Biochemist: A phenylalanine sits on a strand of this site, among aliphatic side chains. Whose is it?

Structural biologist: It belongs to our target, UDP-3-O-[3-hydroxymyristoyl] glucosamine N-acyltransferase from Enterobacterales. The structures, and every judgment of whether binding rises, falls or holds, are computed rather than measured.

Biochemist: Here is the target sequence: MPSIRLADLAQQLDAELHGDGDIVITGVASMQSAQTGHITFMVNPKYREHLGLCQASAVVMTQDDLPFAKSAALVVKNPT

And the starting nanobody, our first parent: QVKLEESGGGLVQAGGSLRLSCAASGRLSSKGIEGWFRQTPGKERELVAAIFWPLDRIHYADSVKGRFTISRDNAKSTVYLQMNSLKPEDTAVYYCAAIPRGMNDLYWGPGTQVTVSS

Backbone model:
């Protein structure tokens, strides 16, 4: 299955990487569907408290979201 | 300047179809992650469909699989959402979103209303 390292993905998007850059990404999914290998999006501030239940390998989020992260994160400036 | 703008929303009867367009201006030709979200009043914004360009992977929410198709016209820098077999439950404001390569930003359109009557 094709894959990309999280560090390489972060470089392509020019996103700030938080966490292990060697994590392997295979695709994207919704937060409730995401599994190991998926990146997902933190687009609802209410879900900050539920990040511990998310199974995604990495989450796209803002700096304001970062204190709630329970996984690797790709930090971008304006996700909302 | 980069912006996203949705069009194609409106009122349609259940069972009908609509095609949403998201036109990008500026540097969105570099393709990173592109998608559609939707939101009803009082509810959370949810992912509907996304294209993960680094690996050419597409994701659909379970509620729309088999009915909606996401695609892109590269020459026009436009992402589409073809919505077939529409249900009243699909009524929402639909937002396009993109993370272009090299831009360190998630861009949103202003949204377009889709209303599905029974």
């Amino acid at each position: 299955m094709p894959s990309i390292r999280l560090a390489d993905l972060a470089q392509q998007l020019d996103a700030e990487l938080h966490g292990d850059g060697d994590i392997v990404i295979t695709g994207v999914a919704s937060m409730q569907s995401a599994q190991t290998g998926h990146i997902t999006f933190m687009v609802n501030p209410k879900y900050r408290e539920h990040l511990g239940l998310c199974q995604a390998s990495a989450v796209v989020m803002t700096q304001d979201d970062l204190p709630f992260a329970k996984s690797a994160a790709l930090v971008v400036k304006n996700p909302t | 300047q980069v912006k996203l703008e949705e069009s194609g929303g409106g009122l349609v009867q259940a069972g009908g179809s609509l095609r949403l367009s998201c036109a990008a201006s500026g540097r969105l030709s570099s393709k990173g992650i592109e998608g559609w979200f939707r939101q009803t009043p009082g509810k959370e914004r949810e992912l509907v469909a996304a294209i993960f360009w680094p690996l050419d992977r597409i994701h659909y929410a379970d509620s729309v699989k088999g009915r909606f198709t996401i695609s892109r016209d590269n020459a026009k820098s436009t992402v589409y959402l073809q919505m077939n077999s529409l249900k009243p439950e699909d009524t929402a404001v639909y937002y396009c979103a993109a993370i272009p390569r090299g831009m360190n930003d998630l861009y949103w359109g202003p949204g377009t209303q889709v209303t599905v009557s029974s």

Both are numbered sequentially, without antibody conventions, and all substitutions are in the nanobody.

Take p.Phe52Leu with p.Gly102Ala. In CDR2, Phe52 covers target Ile4, Leu9, Ile25, Gly27, Val28 and Ile39; in CDR3, Gly102 hydrogen-bonds to target Gln12, backbone to backbone. Is the pair deleterious?

Structural biologist: No, it is predicted to be neutral, so the parent stays. Leu52 keeps only Leu9, Gly27 and Val28, while Ala102 preserves the bond. New packing elsewhere, including binder Ile33 against target Leu13, may compensate.

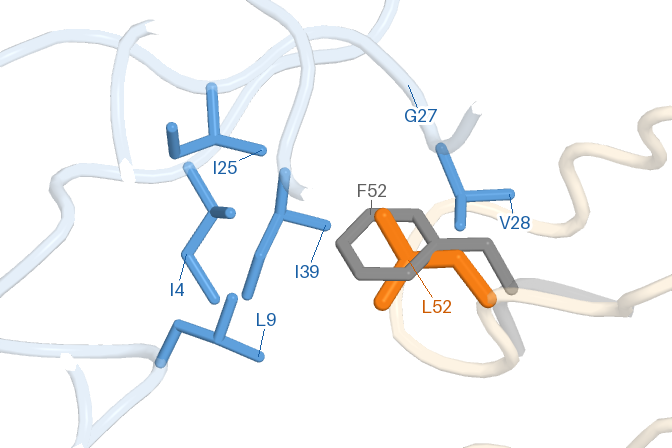
The p.Phe52Leu site with target Ile4, Leu9, Val28 and Ile39, showing the old side chain gray, the new orange and the target blue. In every panel, a dashed line is a polar contact in that particular model; the text follows the consensus of the predictions, so the two can differ.

Biochemist: Consider p.Leu55Tyr with p.Leu106Ile. CDR2's Leu55 rests on target Pro2, Ser3, Ile4 and Thr26; CDR3's Leu106 grazes Val76, Asn78 and Pro79. The effect?

Structural biologist: Negative, and heavily so in the prediction. No reliable complex emerges, leaving no contacts to explain it.

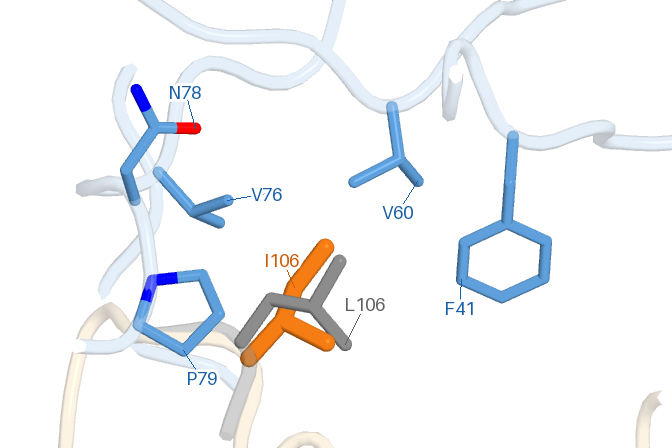
The p.Leu106Ile substitution near target Val76, Asn78 and Pro79.

Biochemist: Is the binder worse with p.Phe52Val, at that hydrophobic patch, and p.Arg101His, where CDR3's arginine leans on target Gln12?

Structural biologist: Yes, it is predicted to bind far worse. Its placement is uncertain, and either shortened side chain could be responsible.

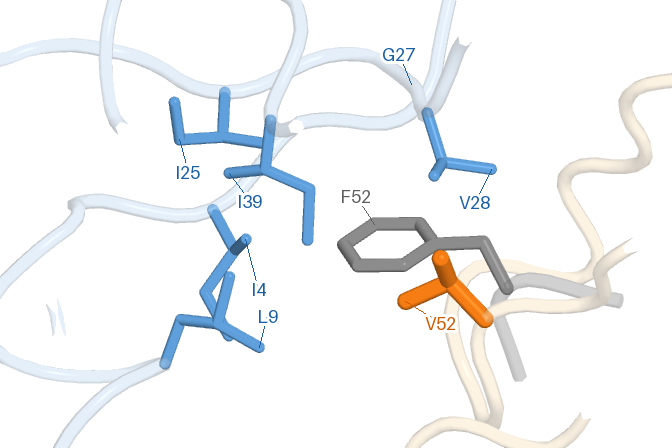
The p.Phe52Val substitution beside target Leu9, Ile25, Val28 and Ile39.

Biochemist: What's the verdict on p.Gly102Gln with p.Asn104Tyr? Gly102 has its Gln12 bond; Asn104 touches target Asp14 and makes backbone bonds with Leu13 and Lys77.

Structural biologist: Unfavorable: much weaker predicted binding, without a trustworthy pose. Perhaps a loop held so close by its backbone has little room for extra bulk.

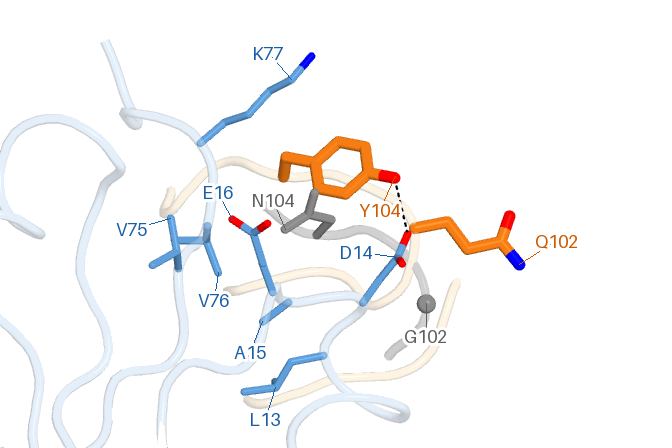
The p.Asn104Tyr and p.Gly102Gln substitutions near target Leu13, Asp14 and Lys77.

Biochemist: Is p.Leu55Ile with p.Leu106Arg an improvement? Those leucines lie against the target's N-terminus and loosely beside Val76.

Structural biologist: No, a large predicted step backward, again with no dependable pose. Branching near the backbone at 55 or charge at 106 might fit poorly, but I cannot separate them.

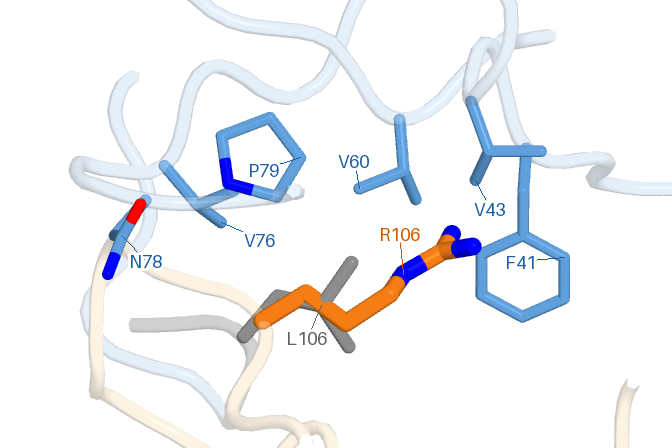
The p.Leu106Arg substitution, overlaid on the parent's pose, near target Phe41, Val76 and Pro79.

Biochemist: CDR1's Gly32 just brushes target Leu13, and CDR3's Ile99 contacts Leu13, Phe41 and Val60. Is p.Gly32Val with p.Ile99Leu deleterious?

Structural biologist: No, it is predicted to be advantageous, and this mutant becomes the parent. Val32 now sits against Leu13, while Leu99 holds Phe41 and Val60. Together they plausibly cover this hydrophobic surface better, although binder Leu55 loses target Ile4.

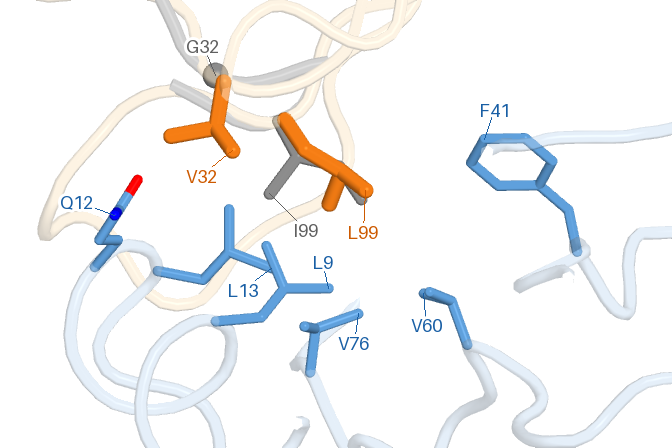
The p.Ile99Leu and p.Gly32Val substitutions with target Leu13, Phe41 and Val60.

Biochemist: What's the effect of p.Pro54Thr with p.Asn104Gly? CDR2's Pro54 now only skims target Ile4, Leu9 and Gln12; Asn104 retains its backbone bonds and Asp14 contact.

Structural biologist: Positive, by prediction, so both are carried forward. Thr54 hardly meets the target, and Gly104 gives up Asp14 but keeps both bonds. Binder Met103 gains a backbone bond with target Leu13, Leu106 reaches Phe41, and Leu55 regains Ile4 as Phe52 loses it. Glycine may let CDR3 settle closer, though Thr54 could contribute.

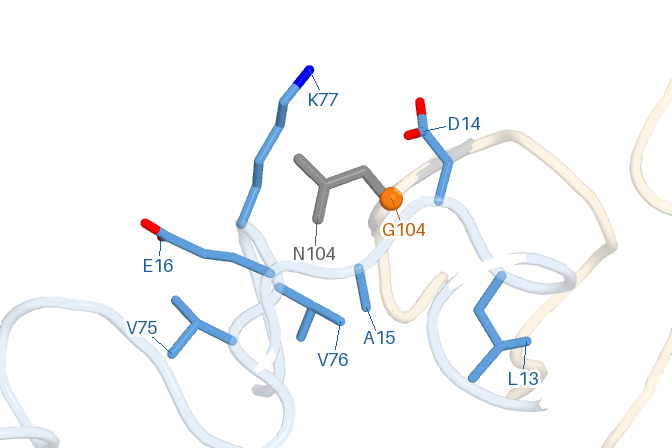
The p.Asn104Gly substitution beside target Leu13, Asp14 and Lys77.

Biochemist: Val32 touches target Leu13, and Gly104 bonds with Leu13 and Lys77. Is the binder worse after p.Val32Leu with p.Gly104Tyr?

Structural biologist: Yes, far worse in the prediction. Leu32 adds Gln12, and Tyr104 spreads over Asp14, Ala15, Glu16, Val76 and Lys77, hydrogen-bonding to Glu16. Yet binder residues 103 and 104 both lose their backbone bonds to Leu13. I infer that the added side-chain contacts cannot replace that pairing.

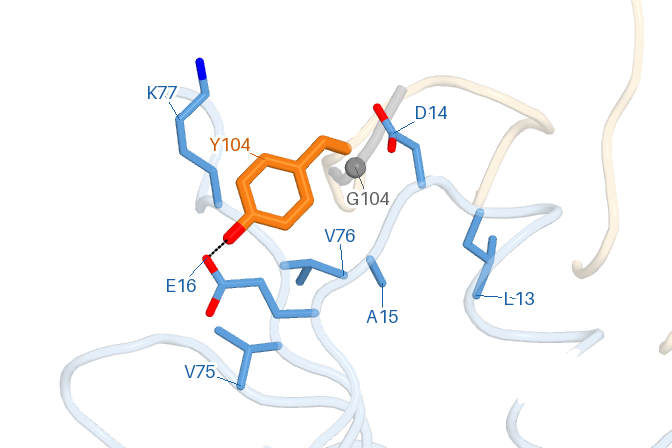
The p.Gly104Tyr substitution with target Leu13, Asp14, Glu16 and Lys77.

Biochemist: And the verdict on p.Leu99Trp with p.Leu106Met? In this parent, Leu99 meets target Leu13, Phe41 and Val60, and Leu106 shares Phe41.

Structural biologist: Unfavorable: much weaker computed binding. Met106 keeps Phe41, but Trp99 leaves it and reaches Ala15, Leu74 and Val76. Binder Gly104 loses its bond to target Lys77, and Arg45 its bond to Asn44. The large indole may displace the binder.

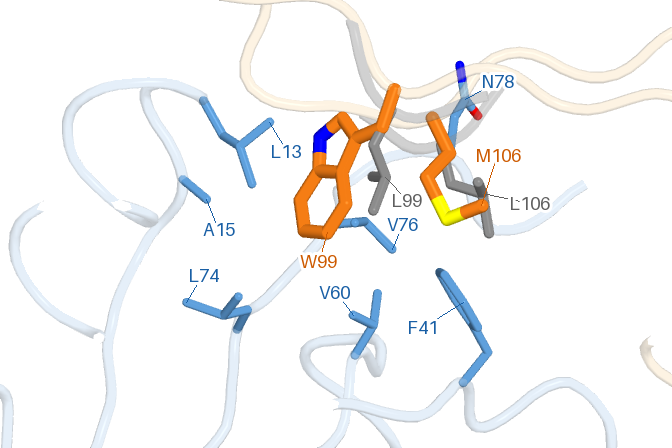
The p.Leu99Trp and p.Leu106Met substitutions among target Leu13, Phe41, Val60 and Val76.

Biochemist: Does p.Met103Arg with p.Asp105Ala improve on the parent? Met103 has its backbone bond to target Leu13; Asp105 touches Lys77 and hydrogen-bonds to Asn78's backbone.

Structural biologist: Yes, a predicted improvement, giving a new parent. Arg103 keeps the bond, and Ala105 nestles against Lys77 and Pro79. Binder Leu106 gains a backbone bond with Lys77, and Tyr107 reaches Pro79. A small nonpolar residue may let the backbones pair further, though arginine's share is unresolved.

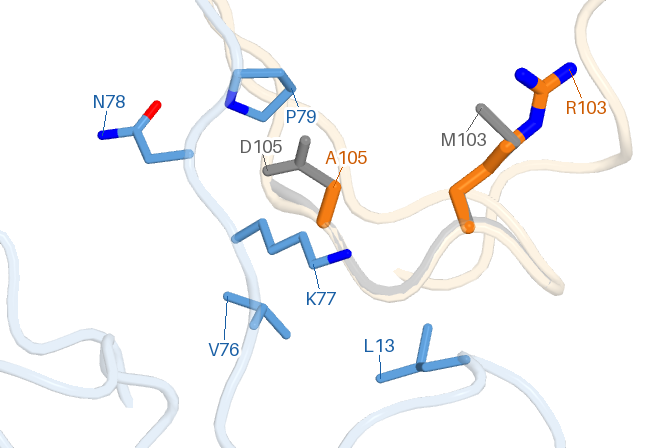
The p.Asp105Ala and p.Met103Arg substitutions with target Leu13, Lys77, Asn78 and Pro79.

Biochemist: CDR2's Arg57 lies against target Met1 and Gly27, and Leu99 against Leu13, Phe41 and Val60. Is p.Arg57Met with p.Leu99Val deleterious?

Structural biologist: Yes, predicted to be deleterious. Met57 retains only Gly27, and Val99 only Leu13. Valine is probably too short to span the hydrophobic patch.

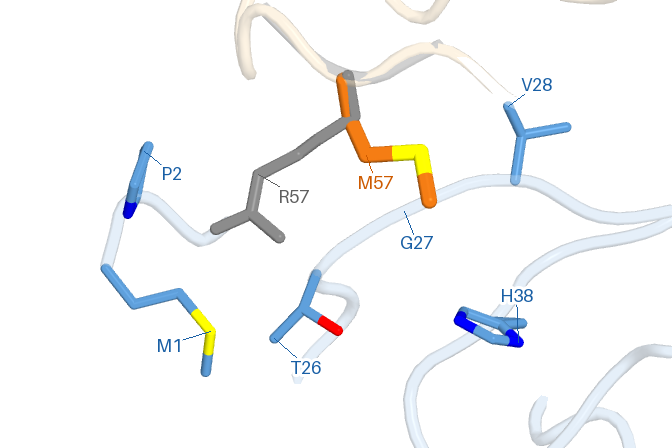
The p.Arg57Met substitution near target Met1 and Gly27.

Biochemist: What's the effect of p.Val32Thr, at the contact with target Leu13, together with p.Arg57Ser, beside Met1 and Gly27?

Structural biologist: Neutral, as modelled; the parent stands. Thr32, shaped like valine, keeps Leu13. Ser57 drops Met1 but hydrogen-bonds to Val28's backbone, perhaps offsetting packing lost by binder Phe52 and His59. Arginine seems dispensable, which points toward Val99 in the previous mutant.

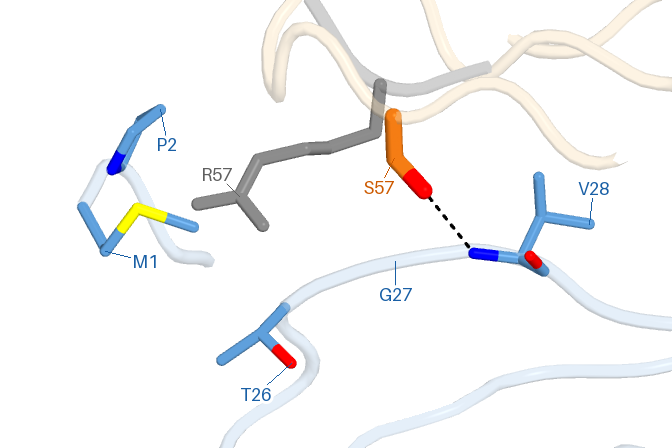
The p.Arg57Ser substitution near target Met1, Gly27 and Val28.

Biochemist: Both Val32 and Leu99 meet target Leu13, with Leu99 extending to Phe41 and Val60. Is the binder worse with p.Val32Leu and p.Leu99Tyr?

Structural biologist: Yes, it is expected to bind worse. Leu32 adds Gln12, but Tyr99 loses Leu13, and binder Leu106 comes off Phe41. Two enlarged side chains may crowd this surface.

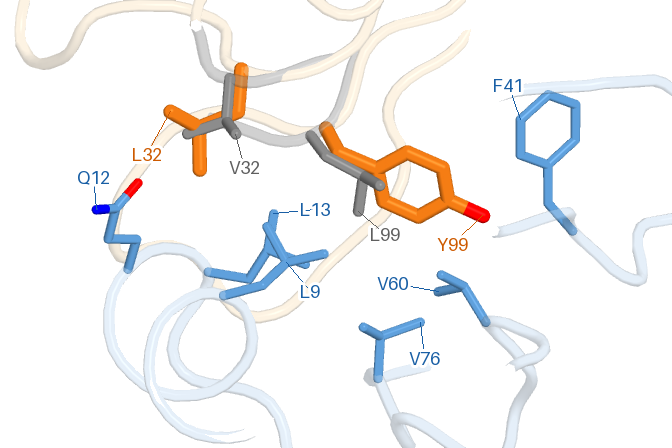
The p.Leu99Tyr and p.Val32Leu substitutions with target Gln12, Leu13, Phe41 and Val60.

Biochemist: Your verdict on p.Phe52Ile with p.Leu106Ile? Phe52 covers target Leu9, Ile25, Gly27, Val28 and Ile39; Leu106 touches Phe41 and bonds with Lys77.

Structural biologist: Indifferent: no real predicted change, so neither is kept. Ile52 loses Leu9 and Ile25. Ile106 shifts to Val76 and Asn78 but preserves the backbone bond. Binder Leu99 leaves Phe41 and Val60, while Leu47 picks up Phe41, possibly compensating. Tolerance of Ile106 casts suspicion on Tyr55 earlier, albeit in another parent.

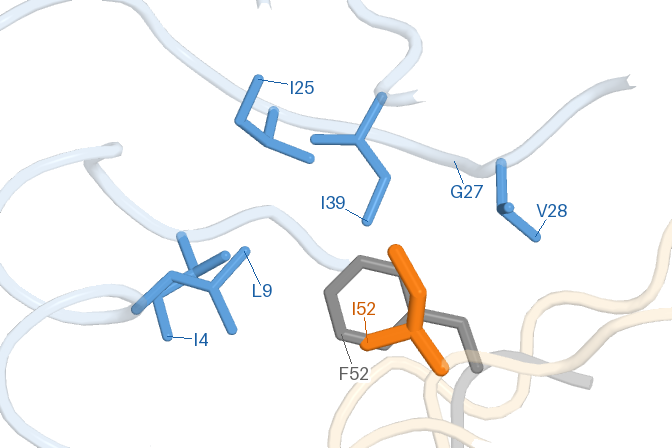
The p.Phe52Ile substitution beside target Leu9, Ile25, Val28 and Ile39.

Biochemist: Is p.Phe52Val with p.Arg57Tyr an improvement? Phe52 has that same patch, and Arg57 has target Met1 and Gly27.

Structural biologist: No, predicted to be roughly equal, leaving the parent unchanged. Val52 holds only Val28, and binder Leu99 and Leu106 slip off Phe41. Tyr57 covers Gly27 and Val28 and hydrogen-bonds to target His38. Either that compensates, or His101 was the main trouble when Val52 appeared before.

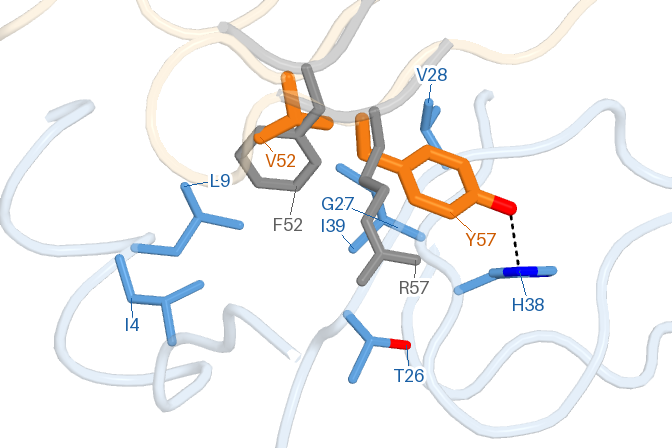
The p.Phe52Val and p.Arg57Tyr substitutions with target Gly27, Val28 and His38.

Biochemist: Leu55 contacts target Pro2, Ser3, Ile4, Ile25 and Thr26; Leu99 contacts Leu13, Phe41 and Val60. Is p.Leu55Phe with p.Leu99Phe deleterious?

Structural biologist: Yes, severely so in the prediction. Phe55 loses Ile25, and Phe99 trades Phe41 for Val76. Binder Ala105 lets go of Lys77 and Pro79, and Leu106 loses its Lys77 bond, although Arg103 gains one. The rings likely disturb how the loops sit.

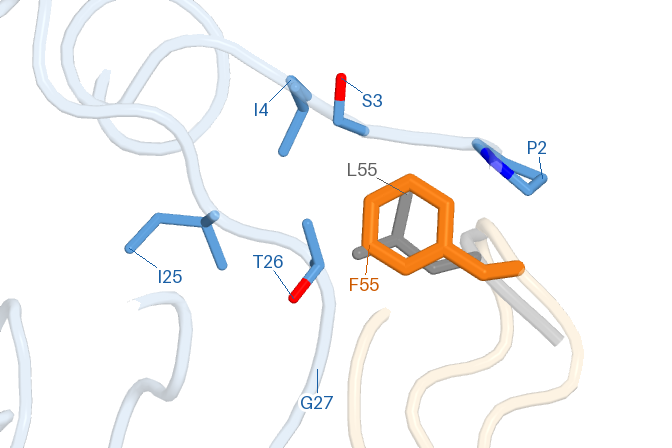
The p.Leu55Phe substitution against target Pro2, Ser3, Ile4 and Thr26.

Biochemist: Which design comes out best?

Structural biologist: The one carrying p.Gly32Val, p.Pro54Thr, p.Ile99Leu, p.Met103Arg, p.Asn104Gly and p.Asp105Ala. It is predicted to bind far better than the start, with a confidently modelled interface: QVKLEESGGGLVQAGGSLRLSCAASGRLSSKVIEGWFRQTPGKERELVAAIFWTLDRIHYADSVKGRFTISRDNAKSTVYLQMNSLKPEDTAVYYCAALPRGRGALYWGPGTQVTVSS

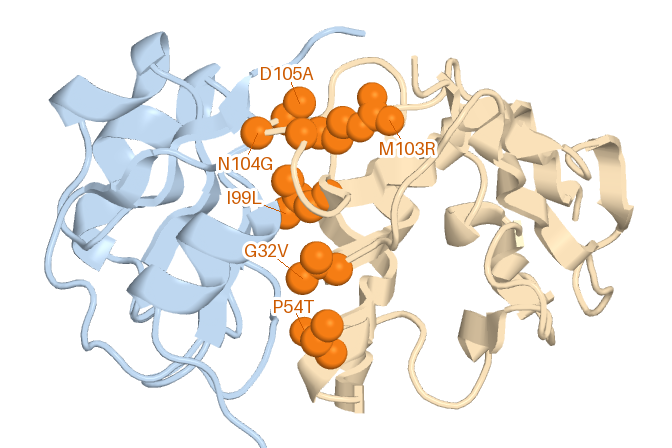
The final complex, with the target pale blue, the binder pale orange and side chains differing from the start as orange spheres.

Biochemist: So what does this target want?

Structural biologist: The predictions favor moderately sized hydrophobic side chains over its Leu13, Phe41 and Val60: leucine at binder position 99, with valine or threonine at 32 and leucine or isoleucine at 106. They also favor CDR3 backbone bonds to target Gln12, Leu13 and Lys77, with small residues at binder 102, 104 and 105.

In CDR2, keep Leu55 against the target's N-terminus, since every mutant replacing it fares far worse. Position 52 can accept smaller hydrophobic residues, and 57 serine or tyrosine. Binder Phe37 and Trp108 on target Val43, Glu44's salt bridge with Lys46, and His59's bond to Ser30 also support the modelled interface, but are untested.

The predictions argue against aromatics at binder 55, 99 and 104, valine at 99 and leucine at 32. Because substitutions come in pairs, each preference is an inference, but added bulk that costs CDR3 its backbone bonds is consistently disfavored.